# A minibinder against a nuclear transport factor 2 family protein

The target is a nuclear transport factor 2 family protein from Cyanophyceae. Its binding site spans an N-terminal strand, an adjoining sheet face and a helical segment.

Target sequence: MKNAVAQLQNWVFTDVREYQTLLPNVLFAEFHGEAVFVATGQPYQQDYVVRLETKNGKILHYREYWNPVPILEIVSSSGTAFPLNPNS

Starting 91-residue binder: DLPPVEVTVTINGESVTVTVEENETLLFFITASNGNEYLVMVRRPVDEDGDIDLVIVNVIRLSDGRVVGTTAEVVDDDGDEEVTVVIVDNQ

All structures and effects on binding are computed, and none is tested by experiment. Each step modifies the best design so far, called the parent. Edits always refer to binder residues.

## The paired strands and their surroundings

Step 1 changes Leu27 to Ile and Ile56 to Pro, giving a predicted interface about equal to the parent's. Leu27, on the binder's third strand, pairs with the backbone of target Val5 and Ala6 and packs against Ala6, Leu8, Ile71 and Phe82. Ile keeps only the Ala6 bond and Phe82 contact, while Pro56 retains target Tyr62 and Glu64. The parent stays.

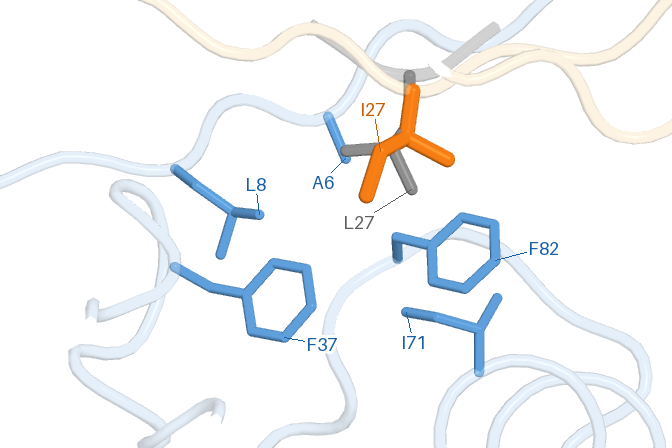
Leu27 to Ile near target Ala6, Leu8, Ile71 and Phe82, with the old side chain gray, the new one orange and target residues blue. Dashes in these pictures mark polar contacts in a single prediction; the text counts only contacts that most of the models share.

Step 2, Leu26 to His with Pro45 to Met, is predicted to leave the binder better able to bind. His26 rests on target Gln7, as Leu did. On the fourth strand, Pro45 has no steady contact, whereas the longer Met reaches target Tyr62, a plausible source of the gain. Both edits carry forward.

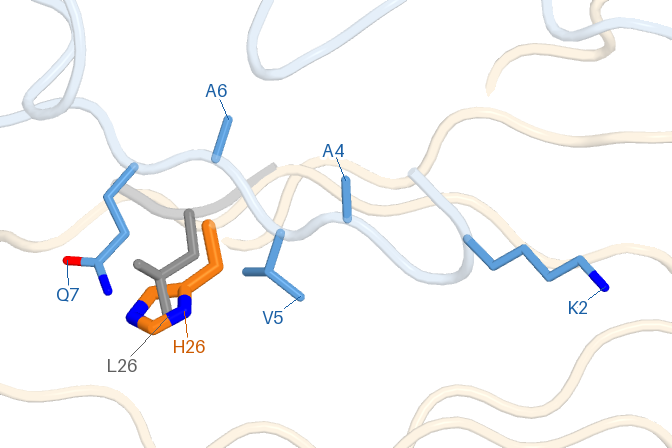
Leu26 to His beside target Val5, Ala6 and Gln7.

Step 3, Glu24 to Gln with Phe29 to Ile, is expected to bind about as strongly as the parent. Position 24 only grazes the target either way. Ile29 keeps target Phe82 and adds Val5 packing and a backbone bond to Asn3, but binder Leu27 loses Phe82. Neither edit is kept.

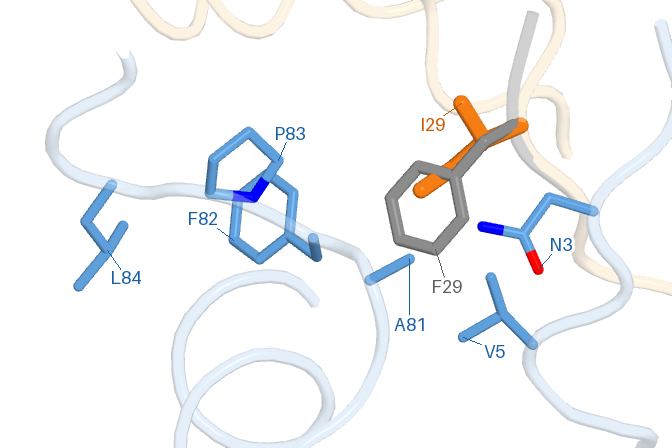
Phe29 to Ile near target Asn3, Val5 and Phe82.

## The helix-facing patch and strand edge

Step 4 changes Leu62 to Phe and Val67 to Leu, and the predicted verdict is strongly destabilizing. Loop residue 62 goes from brushing target Leu72 to packing against Leu72, Val75, Thr80 and Phe82. However, binder Leu27 and Phe29 lose Phe82, and position 67 loses target Pro68. The new ring may displace useful packing, and the pair is discarded.

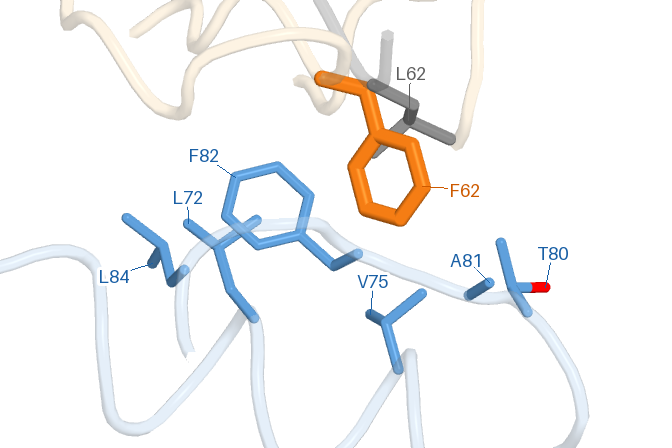
Leu62 to Phe among target Leu72, Val75, Thr80 and Phe82.

With Phe29 to Glu and Val67 to Thr in step 5, the modeled complex seems more loosely bound. Glu29 exchanges target Phe82 for Val5 and a backbone bond to Asn3, and Thr67 loses Pro68. Polar groups probably suit these nonpolar neighbors poorly. The parent stays.

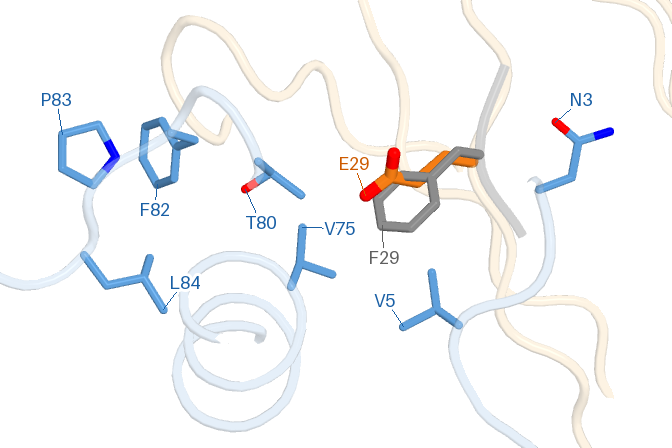
Phe29 to Glu near target Asn3, Val5 and Phe82.

For step 6, Glu24 to His with Leu62 to Ile, the predicted outlook is neutral. His24 settles against target Gln9, which Glu only skims, and Ile62 remains as marginal to target Leu72 as Leu is. Neither is retained.

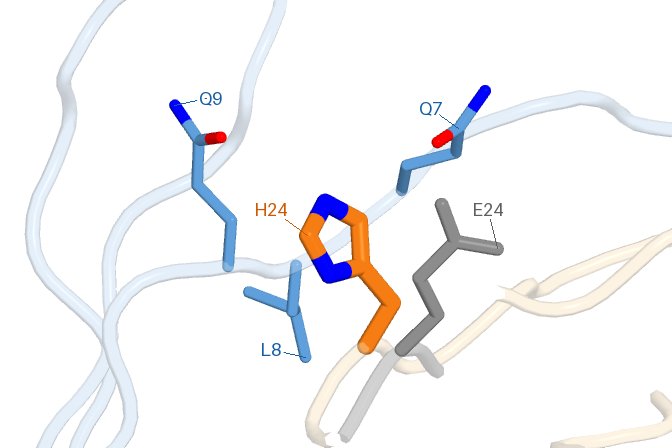
Glu24 to His beside target Gln7, Leu8 and Gln9.

Step 7 changes Phe28 to Lys and Glu37 to Ile, and its predicted interface is far worse. Lys28 lies against target Asn3 and Ala4, where Phe makes only glancing contact nearby, and position 37 stays off the target. The binder shifts, losing packing on target Leu8, Ile59 and Tyr62, perhaps because the edits disturb its own sheet. Both are dropped.

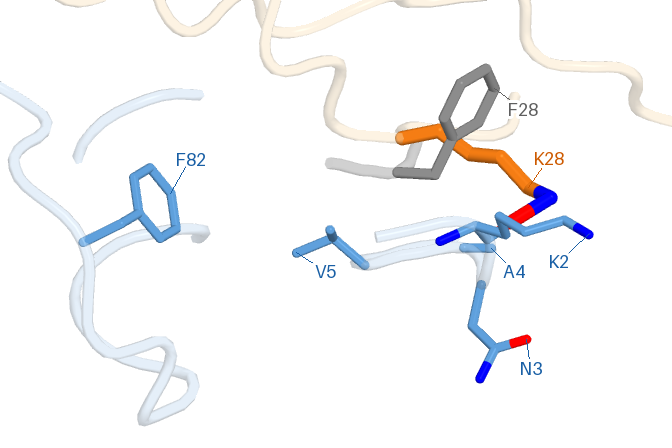
Phe28 to Lys beside target Asn3, Ala4 and Val5.

Step 8, Thr25 to Tyr with Gly65 to Tyr, is predicted to leave the binder less able to bind. Tyr25 keeps Thr's backbone pairing and packing with target Leu8, and replaces a hydrogen bond to Trp11 with packing. Tyr65 gains firmer contact with target Leu72, but binder Ile60 loses Leu72 and Arg43 loses Trp11. The rings may crowd out their neighbors, and the parent stays.

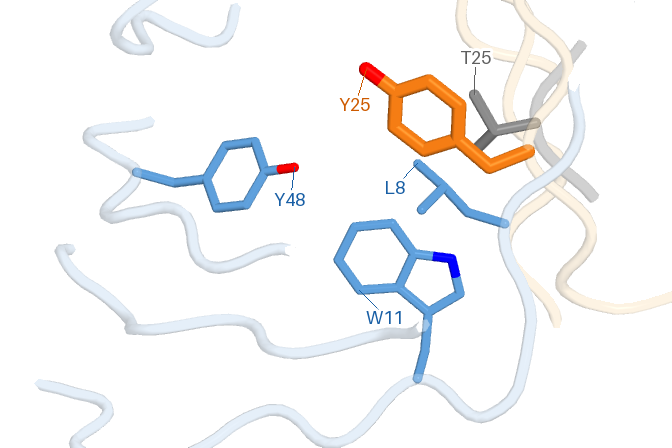
Thr25 to Tyr near target Leu8, Trp11 and Tyr48.

Step 9, Thr25 to Ile with Ile60 to Val, is expected to bind far more strongly than the parent. Ile25 also trades the hydrogen bond to target Trp11 for packing, but preserves Thr's compact, branched shape. Val60 keeps target Trp66 and Leu72 while releasing Pro68. Binder Asn23 now pairs with the backbone of target Asn10 and Trp11, and this extended pairing may explain the gain despite lost contacts with Tyr62 and Phe82. Both edits carry forward, their separate shares unknown.

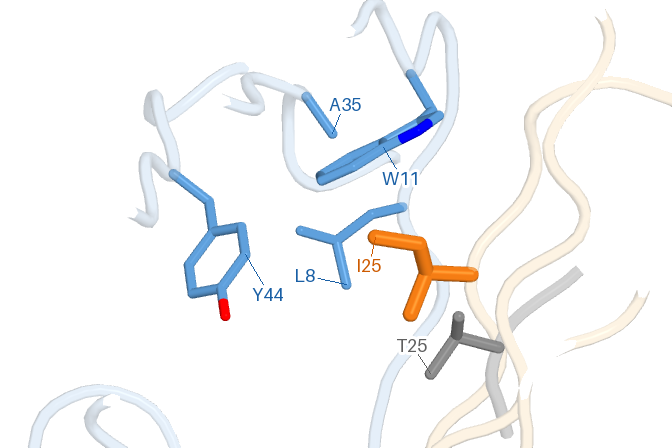
Thr25 to Ile among target Leu8, Trp11, Ala35 and Tyr44.

## The sheet face and its margins

Step 10 changes Arg43 to Lys and Ile56 to Leu, and the predicted verdict is destabilizing. Lys keeps Arg's salt bridge to target Glu64 and hydrogen bond to Tyr48, but loses its packing on Trp11 and Tyr48. Leu56 still meets target Tyr62. Arginine's flat guanidinium group may therefore offer more than charge. The parent stays.

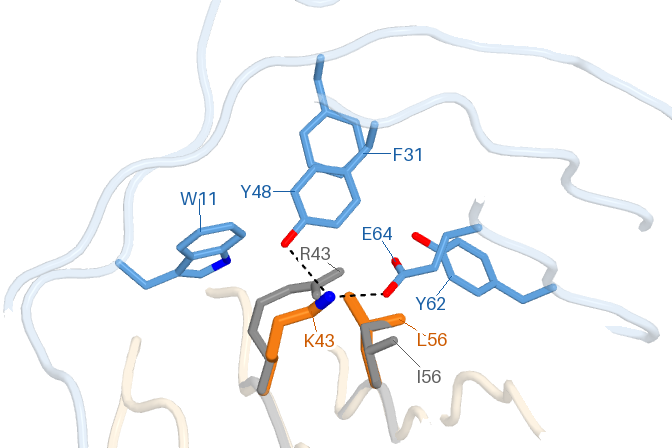
Arg43 to Lys and Ile56 to Leu near target Trp11, Tyr48, Tyr62 and Glu64.

With Phe29 to Tyr and Asp64 to Asn in step 11, the modeled complex seems just as tightly bound. Tyr29 keeps target Val5 and adds a second hydrogen bond to Asn3, but gives up Val75 and Thr80, possibly an even trade. Binder loop position 64 has no lasting contact in either form. Neither edit is kept.

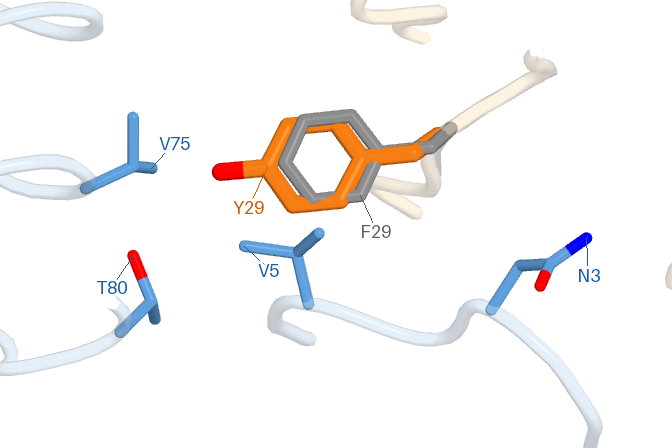
Phe29 to Tyr near target Asn3, Val5, Val75 and Thr80.

For step 12, Asn23 to Tyr with Met45 to Leu, the predicted outlook is strongly negative. Tyr23 preserves Asn's contacts with target Asn10 and Trp11. In this parent, Met45 packs against target Trp11, Phe13 and Phe31, and the shorter Leu misses Phe31. That loss may contribute, but hardly explains so large a drop. Both are dropped.

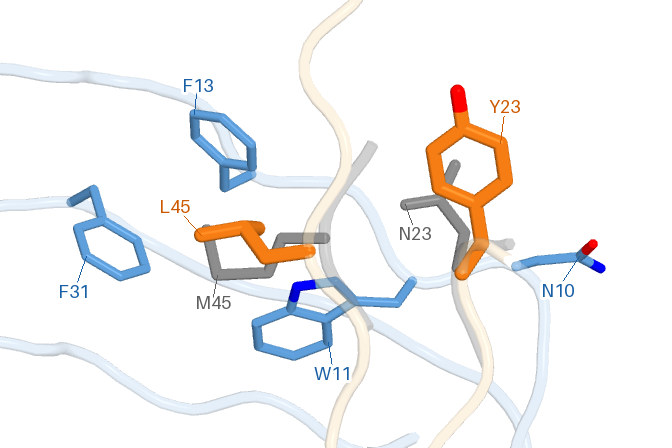
Asn23 to Tyr and Met45 to Leu near target Asn10, Trp11, Phe13 and Phe31.

Step 13 changes Val18 to Ile and Arg43 to Gln, giving a far worse predicted interface. Ile18 newly touches target Met1. Gln43 keeps target Trp11 but forfeits both the Glu64 salt bridge and the Tyr48 contacts. Losing charge as well as reach plausibly costs more than the Lys substitution does. The parent stays.

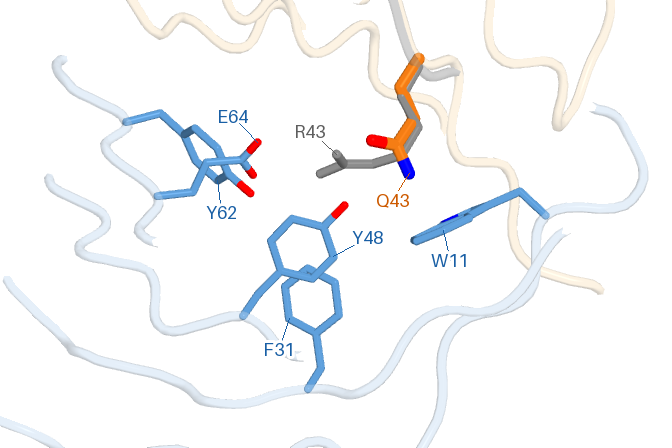
Arg43 to Gln near target Trp11, Tyr48 and Glu64.

Step 14, Val16 to Ser with Ile52 to Gly, is predicted to leave the binder just as able to bind. Ser16 gives up a faint contact with target Asn3, and Gly52 loses Phe13. Binder Met45 also leaves target Phe31, suggesting that this contact alone does not account for step 12. Neither edit is retained.

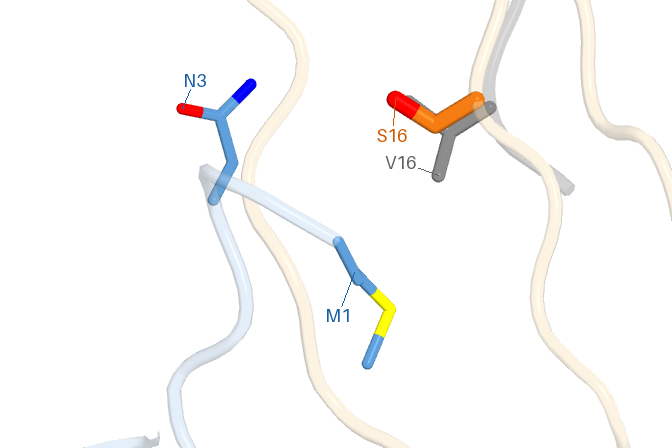
Val16 to Ser near target Met1 and Asn3.

## The rim of the site

Step 15, Asn23 to Gln with Thr70 to Asp, is expected to bind far less strongly than the parent. Gln23 keeps Asn's contacts with target Asn10 and Trp11. On the sixth strand, Asp70 gains a salt bridge to target Arg63 but loses Thr's packing on Tyr62. Its charge also sits against target Glu64, where repulsion is possible. The pair is discarded.

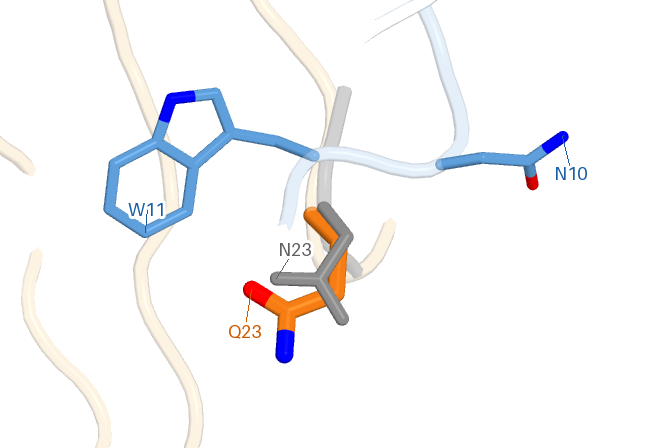
Asn23 to Gln beside target Asn10 and Trp11.

Step 16 changes Arg44 to Gln and Leu62 to Ile, and the predicted verdict is destabilizing. Gln44 loses a slight contact with target Trp11, while Ile62 packs on target Phe82 as Leu does. These contacts do not explain the decline. The parent stays.

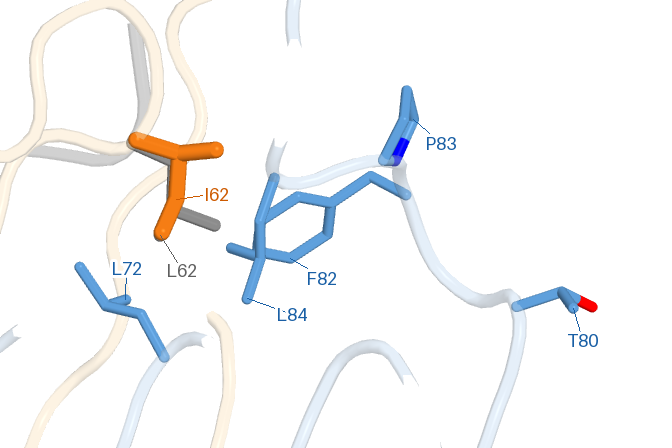
Leu62 to Ile near target Leu72, Thr80 and Phe82.

## What the target wants from a binder

The best design comes from step 9 and combines Thr25 to Ile, Leu26 to His, Pro45 to Met and Ile60 to Val. Its interface is confidently modeled and predicted to be far better than the starting one.

Final sequence: DLPPVEVTVTINGESVTVTVEENEIHLFFITASNGNEYLVMVRRMVDEDGDIDLVIVNVVRLSDGRVVGTTAEVVDDDGDEEVTVVIVDNQ

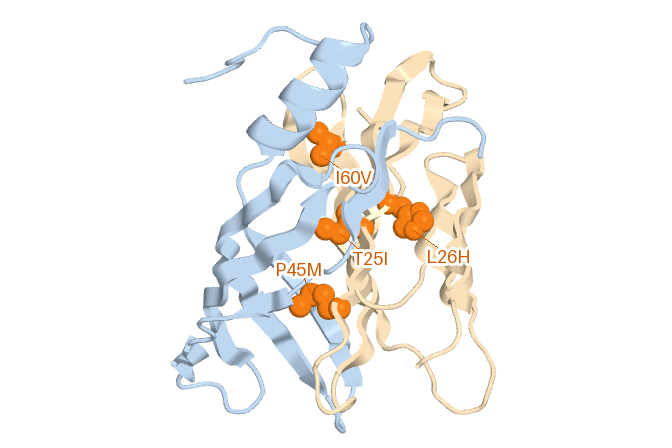
The final complex, with the target pale blue, the binder pale orange and side chains that differ from the start as orange spheres.

Because every step pairs two edits, individual preferences remain inferences. The predictions favor a binder strand, spanning positions 23 to 29, that pairs with the target backbone between Asn3 and Trp11. Along it they favor Asn at 23, a compact hydrophobic residue at 25 against target Leu8 and Trp11, and an aliphatic residue at 27. Position 29 tolerates Phe, Ile or Tyr.

On the sheet face, they favor Arg at binder position 43 to engage target Glu64, Tyr48 and Trp11 together, and a flexible Met at 45 among the target's aromatic rings. Binder Met41, Val60 and Val67 pack around target Trp66, while Asn58 hydrogen-bonds to it and to Glu64.

The predictions argue against larger residues at binder position 23, replacements for Arg43 or Val67, added rings at 25, 62 or 65, and new charges at 28, 29 or 70. An added contact is no reliable gain when it displaces packing already in place.